# A nanobody against a bacterial DUF2922 protein

A phenylalanine in a target loop, flanked by an isoleucine and a pair of threonines, was the landmark of this site on a bacterial DUF2922 domain-containing protein. The site also included a β-strand and part of a helix.

Target sequence: MAITTTLRMSFRNQAGKTVSISLDNPKAGLTSAAVEAAMDLMIAKNIFTTSGGDLVSKYDAKLISTDTTDLYNPPA

Starting nanobody sequence: QVQLQESGGGLVQAGGSLRLSCTVSGRTSSNYTMGWFRQAAGKGREFVAAMNWGTGPAYHTDSVKGRFTISKDSAKNTMYLQMNSLKPEDTAVYYCAHVSLKDYDDEETAKLNWGQGTQVTVSS

Computed backbone of the complex, before any changes:
Amino acid sequence: MAITTTLRMSFRNQAGKTVSISLDNPKAGLTSAAVEAAMDLMIAKNIFTTSGGDLVSKYDAKLISTDTTDLYNPPA
Amino acid sequence: QVQLQESGGGLVQAGGSLRLSCTVSGRTSSNYTMGWFRQAAGKGREFVAAMNWGTGPAYHTDSVKGRFTISKDSAKNTMYLQMNSLKPEDTAVYYCAHVSLKDYDDEETAKLNWGQGTQVTVSS
């Protein structure tokens, strides 16, 4: 079993650059509405500092799933 | 790299209180965000609270607002989560998290650094 899931949230900062935060193993059943609301709060509460200033808008959000299958492992 | 060590978990009756601690060591930038997540058995990690270490703003998720308070002691490089009025649904492994966005360019993704977790069990 080698499926992992990461939530990546991307924002624009005051300088117009895109900055992204990822977290592994997000809550199951996560909806787009819940993610959008969380990103809006991250902007409104201003708990992050970037090199280009504060976060000002959402850019995108992705759930990234990776399935890893072992084809060879070193002998013990 | 940043190392995070949680402590302060345990078993407590509903209505009780605990204070969790997270000590930060290792290299980090001059400005970062610290936070608490929790994971109940069989579920993914859920956000609880966070604060900007340098500037001070803090946010608590609605389910814990008014009951939990995030704080820091900069001299000890330690973040706290004061948990009051605990409920059985607060039972989870609580993880300390750290992230800094200050050194990232476009197309780069900051990943949260995690501690090993501390168990909080609230009995009814």

All structures and binding outcomes here were computed by a structure prediction model, not measured. Numbering runs sequentially along each chain and follows no antibody scheme.

At the start, the binder's T33 and CDR3 lay against that phenylalanine, F48, while CDR2 reached the target's loop and helix. CDR3 also made backbone hydrogen bonds to the target's strand. Each mutant was made from, and compared with, the best design so far, called the template.

## The helix and the opposite CDR2 face

The first mutant changed Y to L at position 59 in CDR2, and the target was predicted to find it a tighter partner. The tyrosine had rested on the target's L41 and K45. Leucine kept both and added M42 and I47, while binder L112 gained a backbone hydrogen bond to target S22. A compact, branched side chain probably fitted this largely nonpolar patch better than a flat ring. This mutant became the template.

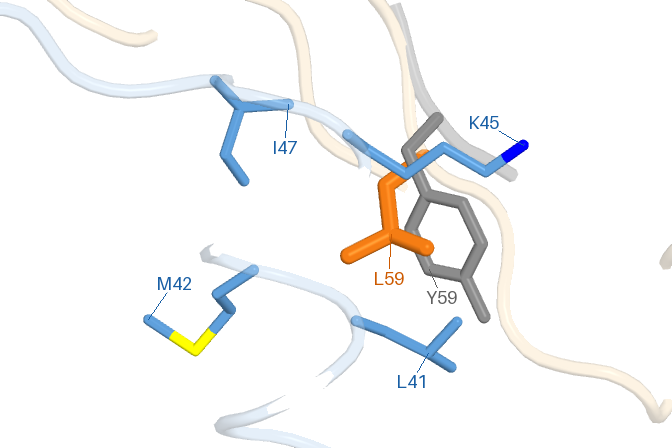
Y to L at position 59 beside target L41, M42, K45 and I47, with the old side chain gray, the new one orange and target residues blue. Here and below, any dashes link polar atoms that lie close in one sampled model; the text follows the consensus of the predictions, so the two can differ.

## The strand and the loop around F48

L to S at position 101 and K to T at position 111, both in CDR3, were together predicted to reduce affinity sharply. L101 had lain against the target's I21, F48 and T50, and K111 had formed a salt bridge with target D24. The model could not place the mutant reliably. Losing either the nonpolar contact or the charge pair could have been responsible.

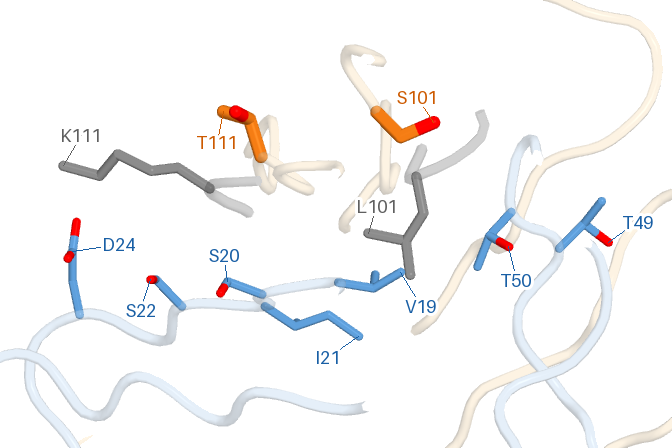
L to S at position 101 and K to T at position 111, with target V19 to S22, D24, T49 and T50.

A to D at position 50 in CDR2 seemed, in the prediction, to hurt binding badly. The alanine had only grazed target I47, and no dependable complex emerged with aspartate. A carboxylate beside that hydrophobic residue would probably have had to shed water without finding a partner.

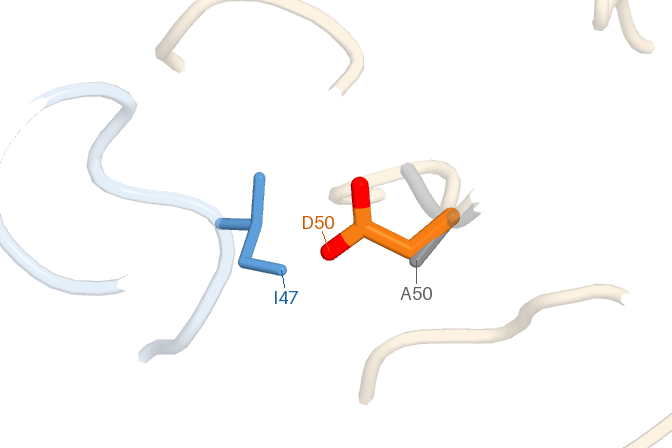
A to D at position 50 near target I47, with the mutant laid onto the template's pose.

With L to S at position 112 in CDR3, the modelled interaction lost much of the template's strength. The leucine's backbone had hydrogen-bonded to target S22, and the mutant's placement was uncertain. Serine has the same backbone groups, so that bond alone did not explain the result. The nonpolar side chain may have helped hold CDR3 in shape.

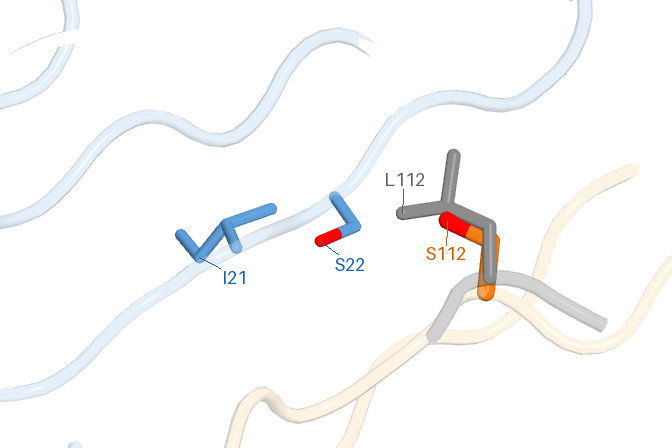
L to S at position 112, with target I21 and S22.

Given L to A at position 101 and D to Y at position 105 in CDR3, the target was expected to find the binder a far looser partner. D105 had made no consistent target contact, whereas L101 had spanned the target's I21, F48 and T50. The mutant had no trustworthy pose. Alanine's short reach was a plausible cause, though the tyrosine could also have interfered.

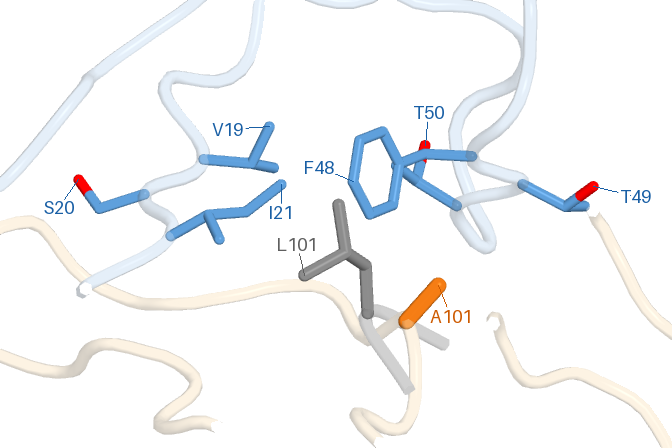
L to A at position 101, with target V19 to I21 and F48 to T50.

L to S at position 101, paired with D to W at position 106 in CDR3, came out as strongly affinity-reducing in the model. D106 had touched target K17 and hydrogen-bonded to the backbone of target T18. Tryptophan replaced this small polar group with a bulky ring, while serine stripped away the leucine's nonpolar surface. The binder again could not be placed with confidence, and the two effects could not be separated.

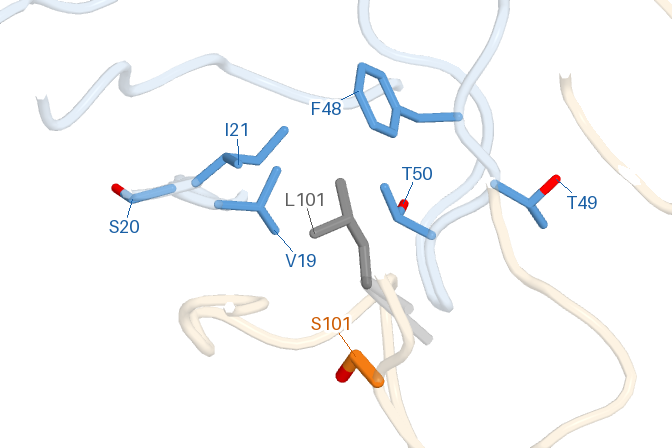
L to S at position 101 near target V19 to I21 and F48 to T50, with the mutant laid onto the template's pose.

P to S at position 57 in CDR2, together with E to I at position 108 in CDR3, seemed to help predicted binding. The proline had only brushed the target's K45, N46 and I47, but serine hydrogen-bonded to the K45 backbone. The glutamate had hardly reached the target's V19 and S20. Isoleucine settled against K17 and V19 and formed backbone hydrogen bonds with T18 and S20. Its β-branched side chain favors an extended backbone, which may have encouraged this strand pairing.

Elsewhere, binder A50 closed on target I47, D103 hydrogen-bonded to target S51, and N52 shifted its bond from the target's I47 backbone to that of N46. L59 lost target I47, and L101 lost target I21. Neither change could be credited alone, and both entered the template.

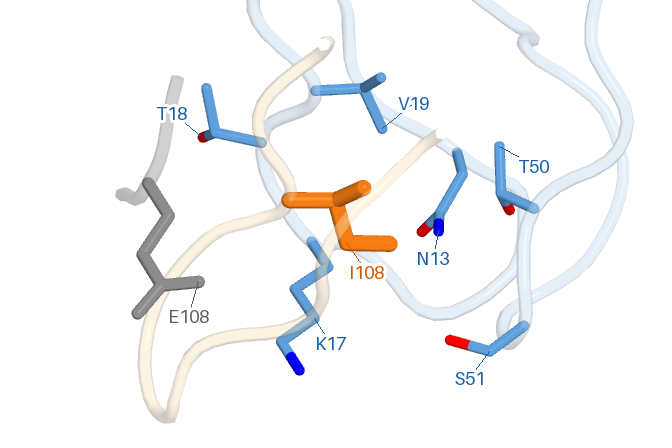
E to I at position 108 beside target N13, K17 to V19, T50 and S51, with the old binder laid onto the new pose.

With L to G at position 101, the computed interaction fell far below the template's. The leucine had been resting on target T50, whereas glycine only skimmed T49. Binder T33 and L59 picked up target I47, and D105 met target S51. However, the binder lost the salt bridge from E46 to target K27, the bond from D103 to S51, and L59's contact with M42. This lone change showed that position 101 mattered in itself, probably by filling space between the target's strand and loop, although glycine may also have loosened CDR3.

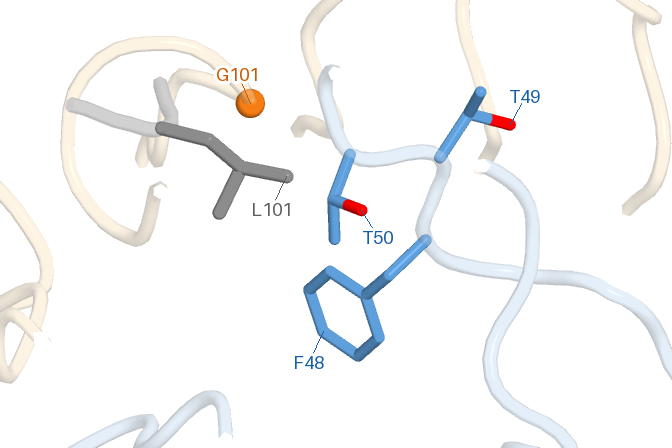
L to G at position 101, with target F48, T49 and T50.

With N to F at position 31 in CDR1 and Y to Q at position 104 in CDR3, the target was predicted to find a looser partner. The asparagine had touched target T49, and phenylalanine extended this to T50 and S51. Glutamine kept the tyrosine's backbone hydrogen bond to target K17, and binder D103 gained a salt bridge to that lysine. Yet L59 slipped off the target's M42 and K45. Broader coverage of the polar loop may have come at the expense of the helix.

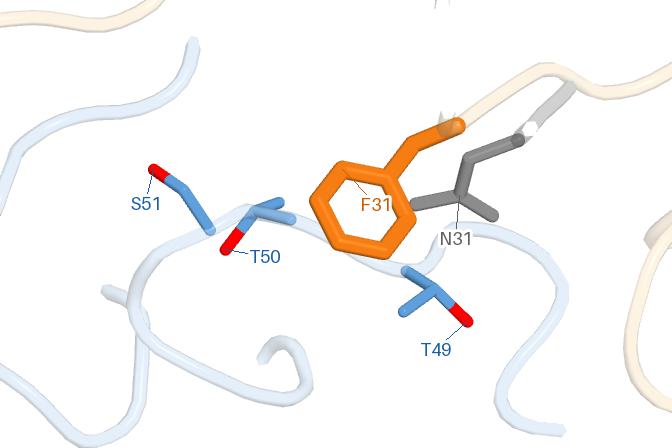
N to F at position 31, with target T49, T50 and S51.

## The loop's backbone and CDR2

N to G at position 52 and S to K at position 57, both in CDR2, lowered predicted affinity steeply. N52 had lain against target I47 and hydrogen-bonded to T49 and the N46 backbone, but glycine kept only a faint touch on I47. Lysine lost the serine's bond to the target's K45 backbone and merely grazed K45 to I47. New contacts from binder T33 and L59 to I47, and from L101 to V19, did not compensate. The binder also lost contacts from A50 to I47, L59 to M42 and Y104 to K17. The missing hydrogen bonds were a likely cost.

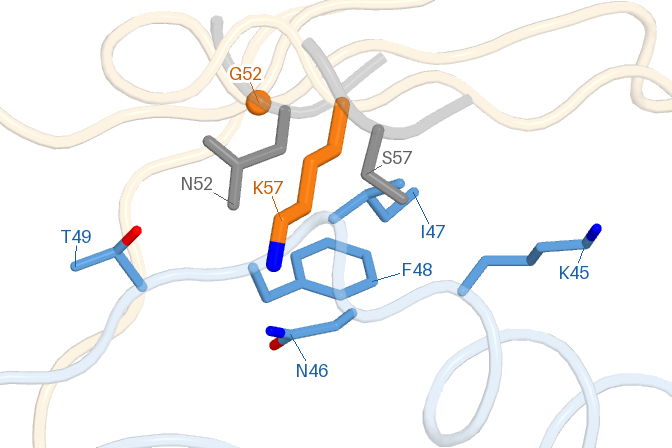
N to G at position 52 and S to K at position 57, with target K45 to T49.

M to W at position 51 and N to V at position 52, again in CDR2, appeared to damage modelled binding severely. The methionine had scarcely met target I47, and the mutant gave no reliable arrangement. Valine's side chain could not reproduce the asparagine's hydrogen bonds, and tryptophan may have distorted CDR2. Both mutants lacking N52 thus fared poorly, but each carried a second change.

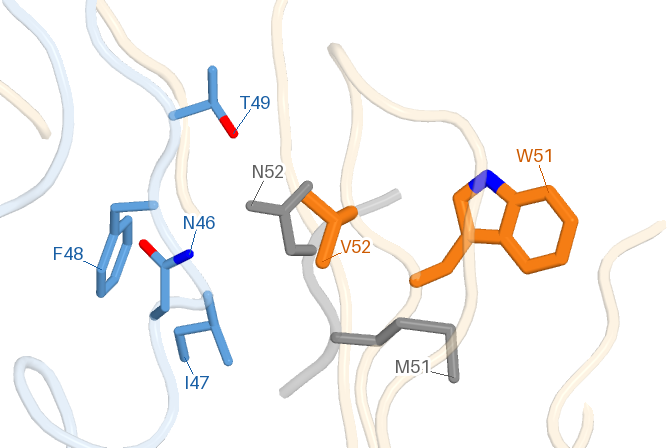
M to W at position 51 and N to V at position 52, with target N46 to T49.

## Between the strand and F48

With V to I at position 99 and L to F at position 101, both in CDR3, the predicted interaction gained strength over the template. Isoleucine stayed on target F48, as valine had. Where leucine had reached only T50, phenylalanine covered the target's V19, I21, F48 and T50. Binder L59 regained target I47, while A50 lost it. The ring's bridging of strand and loop was an attractive explanation, though the isoleucine may have contributed. Both changes joined the template.

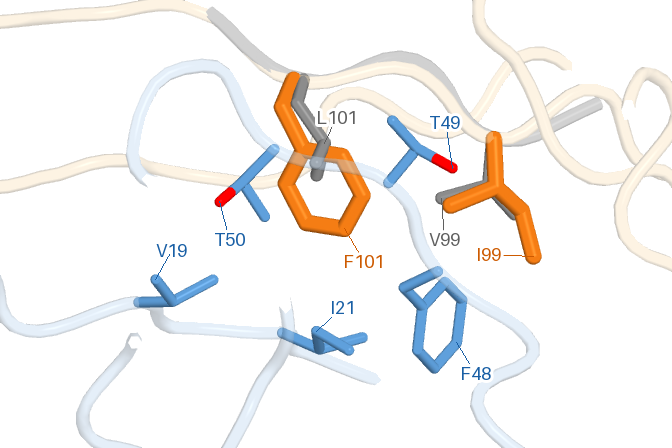
V to I at position 99 and L to F at position 101, with target V19, I21 and F48 to T50.

## The helix and the flanks of CDR3

With L to Y at position 59, restoring the original CDR2 residue, the target was expected to find the binder a looser partner. Tyrosine kept the target's L41 and K45 but gave up M42 and I47. The framework residues R45 and E46 also lost their backbone bond and salt bridge, respectively, to target K27. The preference for leucine therefore held in a second background.

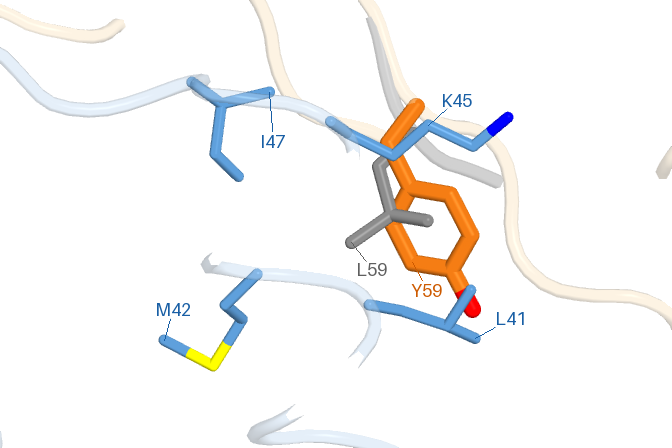
L to Y at position 59, with target L41, M42, K45 and I47.

D to Q at position 105 in CDR3 was about neutral for computed affinity. Both residues only brushed target K17, so the negative charge was probably doing little at the interface. The template kept its aspartate.

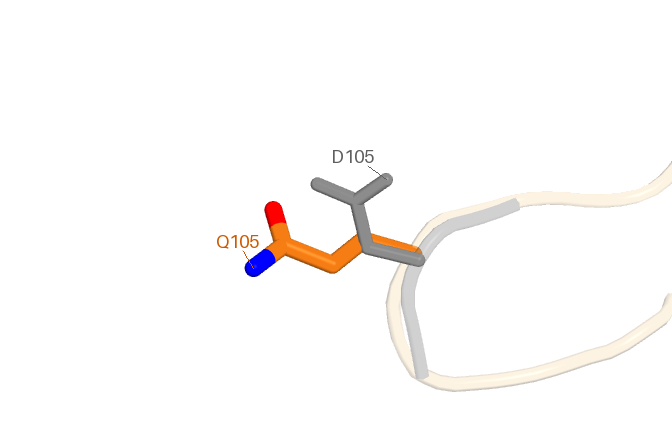
D to Q at position 105, with no target residue near enough to be drawn.

S to G at position 57 and L to D at position 59, both in CDR2, seemed to hurt predicted binding. In this template the serine only grazed the target's K45 to I47, and glycine did the same. Aspartate kept target K45 but lost L41, M42 and I47. The nearby lysine apparently could not repay a charge placed on this nonpolar patch, though added flexibility from glycine may also have counted.

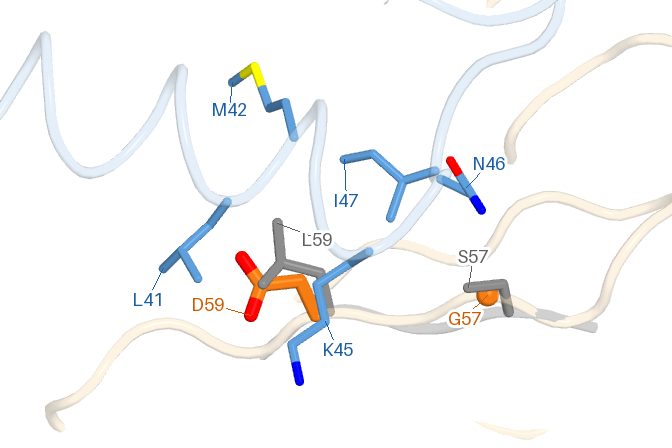
S to G at position 57 and L to D at position 59, with target L41, M42 and K45 to I47.

With S to P at position 57 in CDR2 and F to R at position 101 in CDR3, the modelled interaction became far weaker than the template's. The serine's contacts had been faint, while the phenylalanine had covered the target's V19, I21, F48 and T50. No convincing pose remained. Earlier templates had accommodated proline, so a charged arginine among hydrophobic residues was the likelier cause.

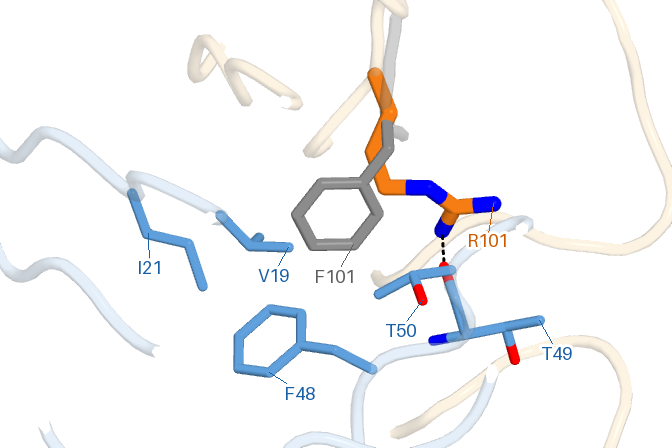
F to R at position 101, with target V19, I21 and F48 to T50.

Given L to I at position 112 in CDR3, the target was predicted to find an essentially unchanged partner. Leucine had lightly touched the target's I21 and S22, and isoleucine lightly touched S22 and L23, while binder W114 lost its contact with L23. Set beside the earlier serine, this suggested that nonpolar bulk mattered more here than exact shape. The template kept its leucine.

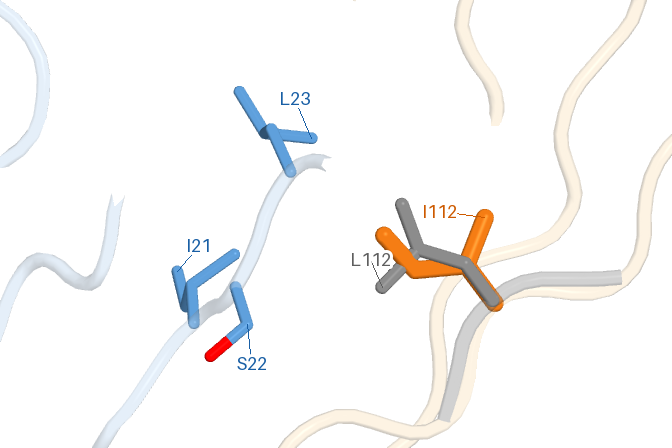
L to I at position 112, with target I21, S22 and L23.

## The whole interface

The best design carried P to S at position 57, Y to L at 59, V to I at 99, L to F at 101 and E to I at 108. It was predicted to bind far better than the start, with moderate confidence in the modelled interface.

Final nanobody sequence: QVQLQESGGGLVQAGGSLRLSCTVSGRTSSNYTMGWFRQAAGKGREFVAAMNWGTGSALHTDSVKGRFTISKDSAKNTMYLQMNSLKPEDTAVYYCAHISFKDYDDEITAKLNWGQGTQVTVSS

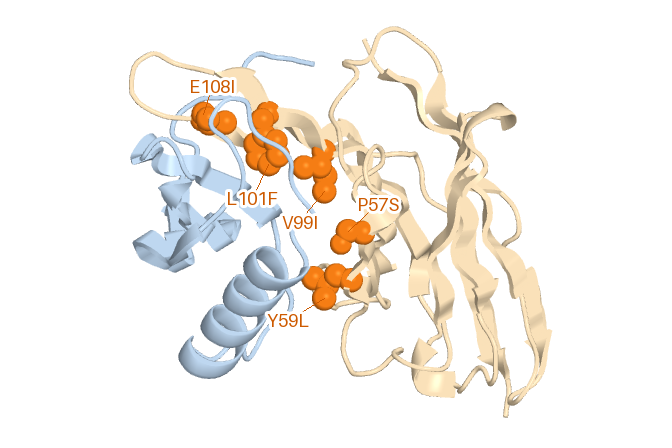
The final complex, with the target pale blue, the binder pale orange and side chains that differ from the start as orange spheres.

The predictions favored a large hydrophobic residue at binder position 101, between the target's V19, I21 and F48, and an aliphatic one at 99. They favored leucine at 59 against the helix, and nonpolar bulk at 112. Along the target's strand, the best design used backbone pairing from I108 and A110. At the loop it used hydrogen bonds from T33 and N52, with serine nearby at 57. Its framework met the target's L23 through F37 and W114, and K27 through R45 and E46. Support for the residues at 52, 57, 99 and 108 came only from paired changes.

The predictions argued against small or charged residues at 101, aspartate at 50, tyrosine or aspartate at 59, serine at 112, and giving up the asparagine at 52. Overall, they favored covering the target's hydrophobic patches while keeping hydrogen-bond partners for its exposed backbone.